Student: The target is a bacterial acyl-CoA thioesterase, with this sequence: MEKKSAEIIVSHRQVFPNDANPTGNMFGGRIMEIMDVTAGITAGRYASNAHHCVTASVETVQFNLPVHIGDTLKFVSQVVYTGHSSMVIRVIVQRFNRNTQLDETCTNAHLIFVAIDADEKPMPVPELDITSPEAKRAWEIGLKVREKSLKIKSMNESS

The starting design is a 92-residue minibinder: MKYKLTRKEFRLAISIVSVAVDLAQQEEYKDKFKGVDINKVLEFAAEIIMEAKKDPEGEASKFLKKFEGATRKEKIELFKKFFAEKLEKLEN

Modelled complex:
């Protein structure tokens, strides 16, 4: 009955011309792609005994601030909630504001991953350690994200 | 169905979804994507990849080969051409 601490995965990426539209604004879909890669690394490191992890859904995507060519982005990714075989991973994307000298959140999402065994079946993931107040708050949000995702999926299948 | 794709194949599916997101933000297309769940697009992308696996010389496989080697702008245009009929069905 070992609980596992959520590792924070941080990666940095510069915005190149190929990531942006002609006006110099980074494509939102491109940001989402990078968020998925970062979350996948996070999931794989958390469910380290799994054969691999797959994205089950993309939830709560918010594009709050524009991102431009030449910006440096910081991707902060962490498992915030675990079910039996699922992980809700919060990804926060920040850009450095040279005027304020602070990182500003420009995009965030929760991605839901499922751990898969060698027989292509879902498998158990470690139970998440949520002893700190910050971890508990993140866990409660992750739970609601997971419950909402399952409720919507159930409604769509019954239609 | 998603569970039968490799990690690389899921990343390709996400790449297809990302292009749909960018297309949906264009003025001409935002009404066509109104109310469309991003996760349904992900399931659709996974189905295209599965079709390509079943028929390596089919239209889905040809699309994916061009898509993987394309610039972002080209990927948007390839998506439009391949999914033209299906994009009109998304409104219904």
């Amino acid at each position: 009955m070992e609980k596992k601490s959520a590792e924070i995965i941080v990666s940095h990426r510069q915005v190149f011309p190929n990531d942006a539209n002609p006006t110099g604004n980074m494509f939102g879909g491109r940001i989402m792609e990078i968020m998925d890669v970062t979350a996948g690394i996070t999931a794989g490191r958390y469910a380290s005994n799994a054969h691999h992890c797959v994205t089950a859904s993309v939830e709560t995507v918010q594009f709050n601030l524009p991102v431009h060519i030449g910006d440096t982005l910081k991707f902060v990714s962490q498992v915030v909630y675990t079910g039996h075989s699922s992980m809700v991973i919060r990804v926060i994307v920040q850009r450095f504001n040279r005027n304020t000298q602070l990182d500003e959140t420009c995009t965030n999402a929760h991605l839901i991953f499922v751990a898969i065994d060698a027989d292509e079946k879902p498998m158990p993931v470690p139970e998440l350690d949520i002893t700190s107040p910050e971890a508990k708050r993140a866990w409660e949000i992750g739970l609601k994200v997971r419950e909402k995702s399952l409720k919507i999926k159930s409604m769509n299948e019954s239609s | 169905m998603k569970y039968k794709l490799t990690r690389k194949e899921f990343r390709l599916a996400i790449s297809i979804v990302s292009v749909a997101v960018d297309l949906a933000q264009q003025e001409e297309y935002k009404d066509k994507f109104k109310g469309v769940d991003i996760n349904k697009v992900l399931e659709f992308a996974a189905e295209i990849i599965m079709e390509a696996k079943k028929d390596p010389e089919g239209e889905a496989s040809k699309f994916l080969k061009k898509f993987e080697g394309a610039t972002r702008k080209e990927k948007i245009e390839l998506f439009k051409k391949f999914f033209a009929e299906k994009l009109e069905k998304l409104e219904n």

Where does it sit?

Tutor: It covers the target's loop residue Phe27, a helix carrying Gly29, Met32, Glu33 and Asp36, and a strand running from His52 to Glu59. Every structure and binding outcome here is a computational prediction, not a measurement.

Student: In the first round, what is the expected outcome of leucine 5 to tyrosine with valine 17 to isoleucine?

Tutor: Greatly diminished binding is predicted. Binder Leu5 only grazes target His52 and Val54, while binder Val17 rests against target Met32. The variant cannot be placed reliably, and neither mutation can be blamed alone.

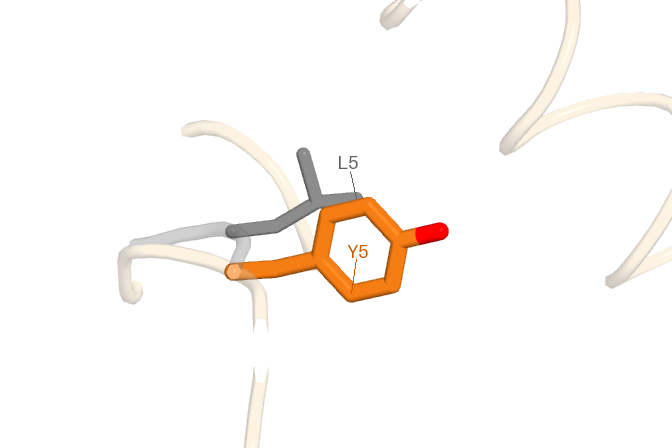
Leucine 5 to tyrosine, overlaid on the earlier pose, with the old side chain gray, the new orange, and no target residue (blue elsewhere) near enough to draw. The close-ups each come from a single predicted structure, whose polar contacts are dashed; the description keeps to bonds found in a majority of the models.

Student: Does arginine 72 to tyrosine leave binding intact?

Tutor: No, it impairs predicted binding. Tyrosine keeps the contact with target Phe27 and adds Arg30, but gives up the salt bridge to target Glu33. Binder Ser18 also loses its hydrogen bond to Glu33, perhaps leaving that charge poorly satisfied.

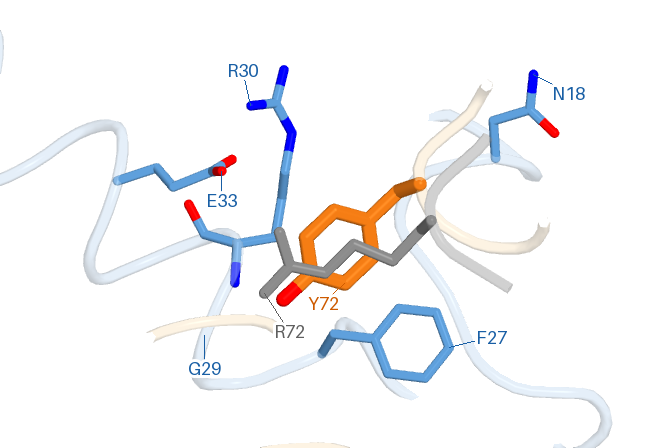
Arginine 72 to tyrosine, beside target Phe27, Arg30 and Glu33.

Student: Might valine 17 to glutamate with arginine 72 to serine make a weaker binder?

Tutor: Yes, a far weaker one is predicted, with no dependable pose. Plausibly, a charge suits the target's greasy Met32 poorly, and serine is too short for its Phe27 and Glu33.

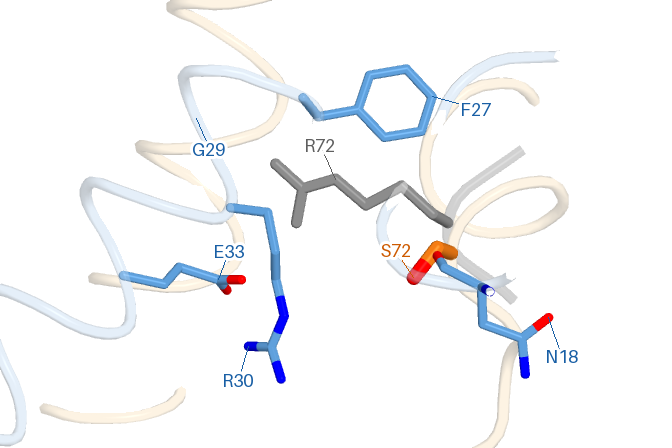
Arginine 72 to serine, overlaid on the earlier pose near target Phe27 and Glu33.

Student: Is the variant with isoleucine 14 to asparagine and leucine 42 to tryptophan stronger?

Tutor: No, it is modelled as much weaker. Binder Ile14 lies against target Glu33 and Asp36, while binder Leu42 skims target Thr55 and Ala56. The variant finds no convincing placement, so lost packing and added bulk are only suspects.

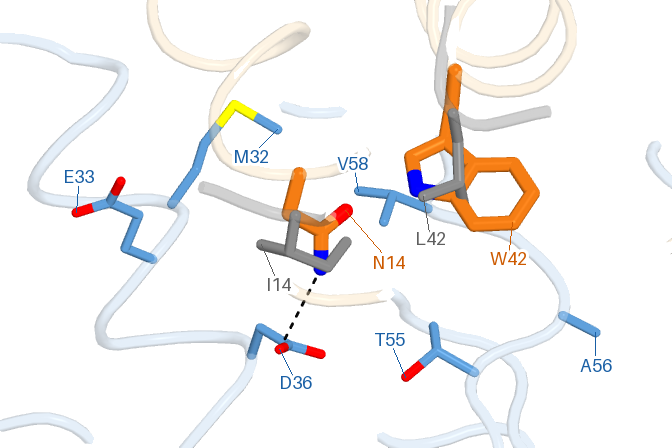
Isoleucine 14 to asparagine and leucine 42 to tryptophan, with target Glu33, Asp36, Thr55 and Ala56.

Student: What should I expect from leucine 5 to asparagine with isoleucine 76 to leucine?

Tutor: Sharply diminished predicted binding. The original residues only brush the target, Leu5 at its strand and Ile76 at its Phe27. Such light contacts don't explain why no reliable pose emerges.

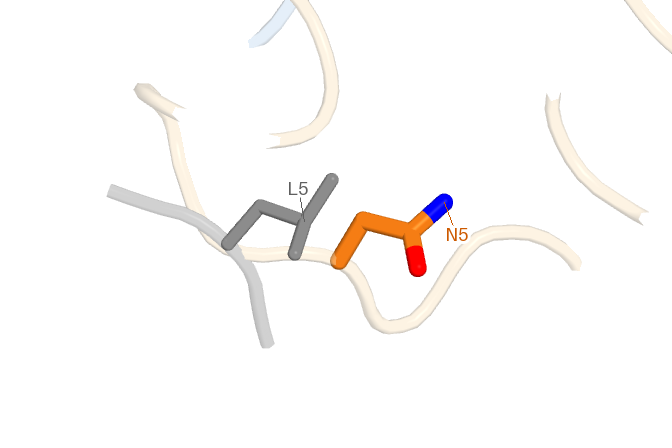
Leucine 5 to asparagine, with no target residue close enough to show.

Student: Does binding survive tyrosine 3 to serine?

Tutor: Yes, essentially untouched in the prediction. The ring's packing against target Val54, Val114, Ile116 and Pro122 gives way to a faint touch on Glu120, so it seems dispensable. The starting design remains the best design so far.

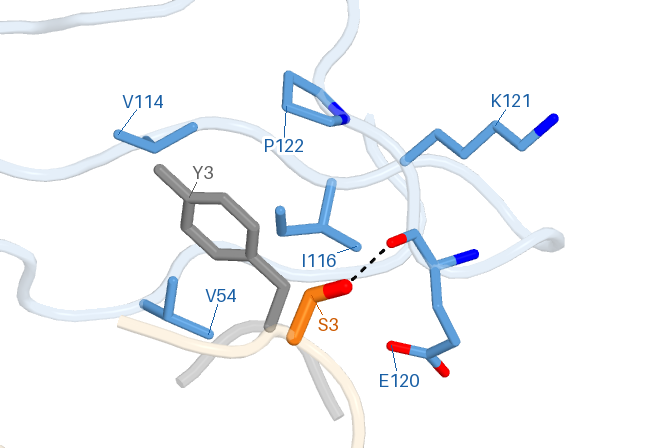
Tyrosine 3 to serine, near target Val54, Val114, Ile116, Glu120 and Pro122.

Student: I wonder whether serine 18 to alanine with arginine 72 to tyrosine weakens the binder.

Tutor: Not weaker; predicted stronger, in fact, and both mutations carry forward. Binder Ala18 sits against target Gly29 and Glu33, without serine's hydrogen bond. Binder Tyr72 again trades the salt bridge for packing and a backbone hydrogen bond at target Arg30. Since tyrosine alone does worse, alanine makes the difference in this pairing, perhaps by removing a hydroxyl that no longer pairs with Glu33.

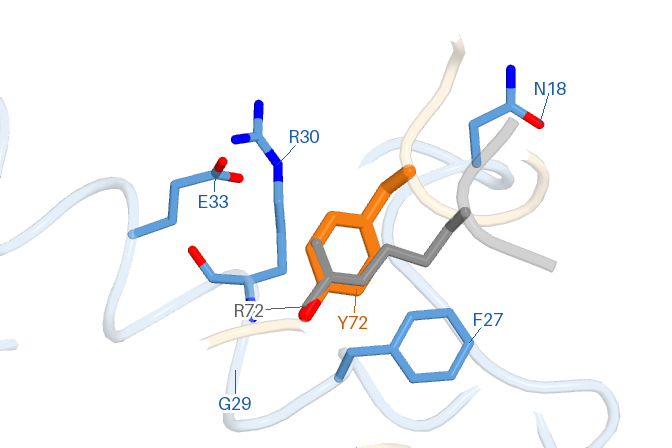
Arginine 72 to tyrosine, with target Phe27, Gly29, Arg30 and Glu33.

Student: Is the lysine 75 to glutamate variant a stronger binder?

Tutor: No, it is computed to be far weaker. Neither side chain touches the target consistently, so contacts don't explain it. Repulsion from nearby target Glu33 is one possibility.

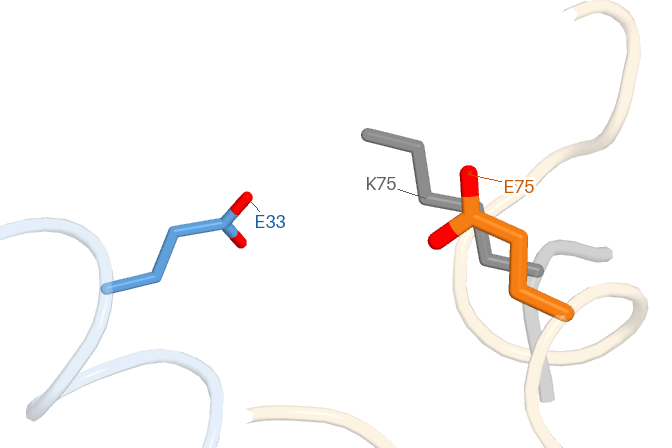
Lysine 75 to glutamate, near target Glu33.

Student: What is expected of arginine 7 to lysine with isoleucine 14 to tyrosine?

Tutor: Much poorer predicted binding. Binder Arg7 forms a salt bridge with target Asp36, hydrogen-bonds to Thr55 and leans on His52 and Phe113; lysine holds none of these. Binder Tyr14 reaches target Met32 and Val58, while binder Val17 and Ile38 lose those respective partners, suggesting crowding. Either mutation could be responsible.

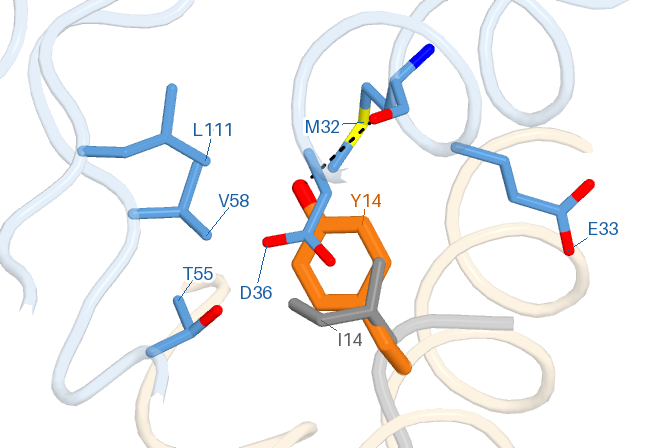
Isoleucine 14 to tyrosine, among target Met32, Glu33, Asp36 and Val58.

Student: Does phenylalanine 10 to tyrosine leave binding intact?

Tutor: Yes, and it improves predicted binding, giving the new best design so far. Both rings rest on target Val54, so the contacts don't reveal why.

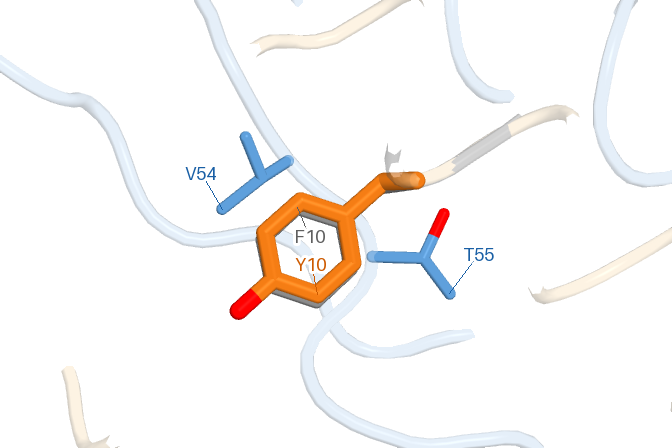
Phenylalanine 10 to tyrosine, beside target Val54 and Thr55.

Student: Could you tell me if tyrosine 10 to aspartate then weakens it?

Tutor: It is predicted to be stronger, in fact, and the mutation is kept. Aspartate retains target Val54 and adds Thr55, hydrogen-bonding to its backbone and side chain. Binder Lys2 also bonds to the backbone of target Ala56. A slimmer residue may fit this strand more closely than a ring.

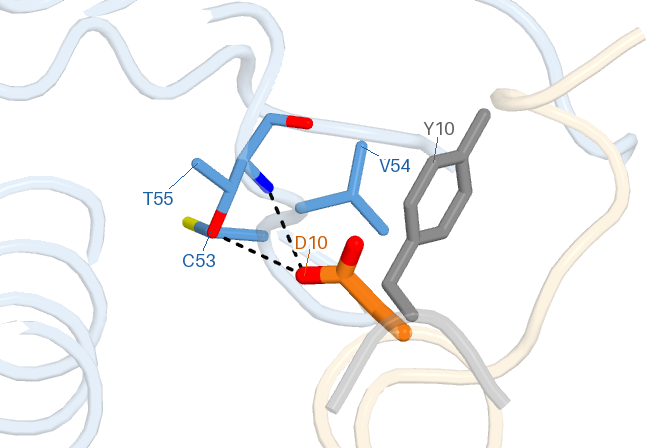
Tyrosine 10 to aspartate, along target Cys53, Val54 and Thr55.

Student: Does lysine 75 to histidine give a stronger binder?

Tutor: No, a weaker one in the model. Histidine grazes target Glu33, where lysine has no lasting contact. Both replacements here remove a positive charge, so longer-range attraction may matter.

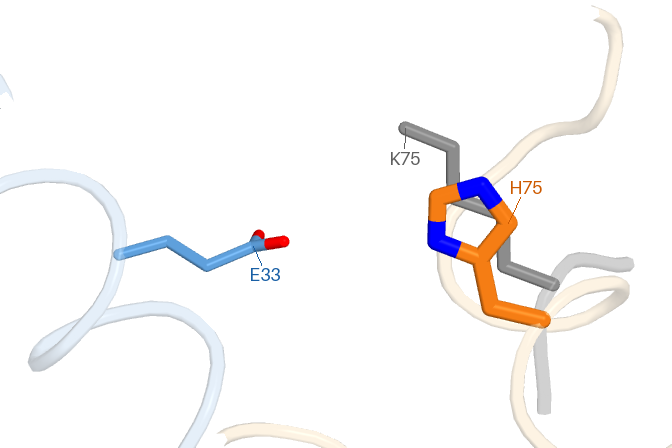
Lysine 75 to histidine, near target Glu33.

Student: What is the expected outcome of aspartate 10 to tryptophan with asparagine 39 to glutamine?

Tutor: A large predicted loss of binding. Tryptophan keeps target Val54 but loses Thr55. Glutamine drops asparagine's hydrogen bonds to target Glu59 and the Val58 backbone. Both appear to loosen the hold on the strand, in unknown shares.

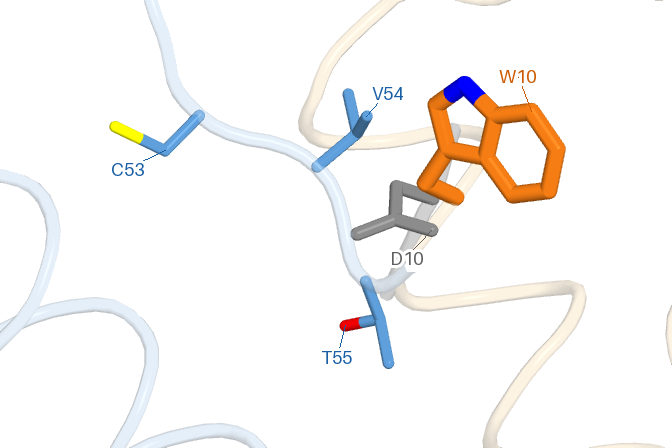
Aspartate 10 to tryptophan, beside target Val54 and Thr55.

Student: Do arginine 7 to asparagine and lysine 40 to histidine preserve binding?

Tutor: Yes, predicted binding is essentially untouched, and neither is kept. Binder Asn7 loses the salt bridge to target Asp36, but binder Arg11 takes it up, which may compensate. Binder His40 hydrogen-bonds to target Asn156, which lysine simply lies against.

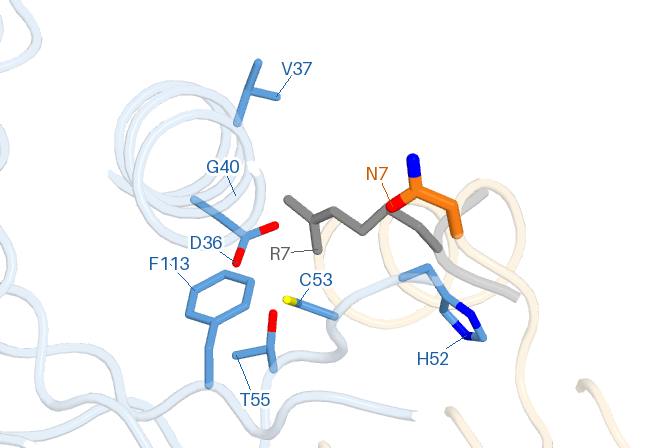
Arginine 7 to asparagine, with target Asp36, His52, Cys53 and Phe113.

Student: Might lysine 2 to asparagine with aspartate 10 to methionine be weaker?

Tutor: Not weaker, just equivalent in the prediction, so the best design so far stands. The hydrogen bonds to target Ala56 and Thr55 disappear, but methionine still fits against target Val54 and Thr55. That fit may matter more than the bonds.

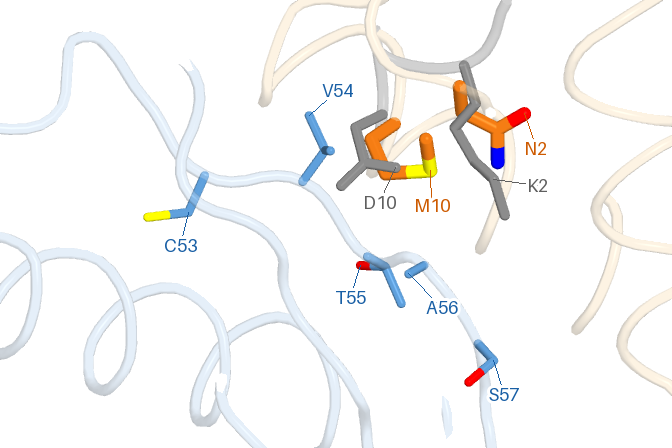
Lysine 2 to asparagine and aspartate 10 to methionine, along target Val54, Thr55 and Ala56.

Student: Is the alanine 18 to histidine variant stronger?

Tutor: No, it is predicted to be far weaker. Alanine nestles against target Gly29, whereas histidine meets target Val37 and Gly40 in a different pose. The original spot probably lacks room for a ring.

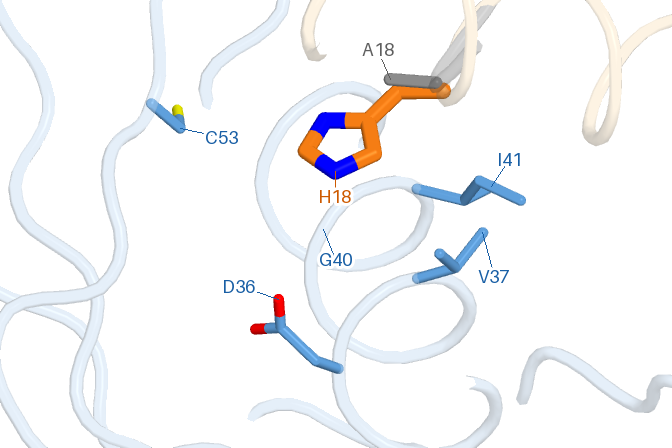
Alanine 18 to histidine, with the old binder overlaid on the new pose near target Val37 and Gly40.

Student: Which design is best overall?

Tutor: The one carrying Asp10, Ala18 and Tyr72, predicted to bind far better than the start: MKYKLTRKEDRLAISIVAVAVDLAQQEEYKDKFKGVDINKVLEFAAEIIMEAKKDPEGEASKFLKKFEGATYKEKIELFKKFFAEKLEKLEN

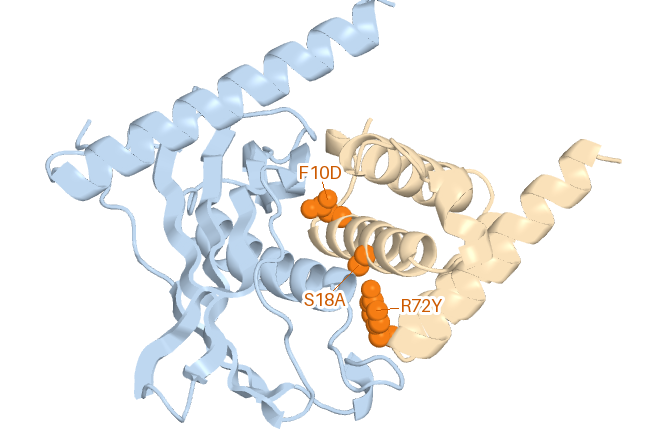
The final complex, with the target pale blue, the binder pale orange and the changed side chains Asp10, Ala18 and Tyr72 as orange spheres.

Student: So what does this target want from a binder?

Tutor: Along the target's strand, the predictions favor a non-aromatic binder residue 10 that reaches target Val54 and Thr55, with binder Asn39 hydrogen-bonding farther along. At the target's helix, they favor a small binder residue 18 against target Gly29, paired with binder Tyr72 on target Phe27 and Arg30. The favored designs also keep aliphatic binder residues at 14, 17 and 21, and an arginine within reach of target Asp36.

In the binder, the predictions disfavor bulk at 18, losing the lysine at 75, and Tyr72 alongside Ser18. Changes at 5, 14, 17 and 39 also fare badly, though they appear only in pairs, so their individual costs remain uncertain.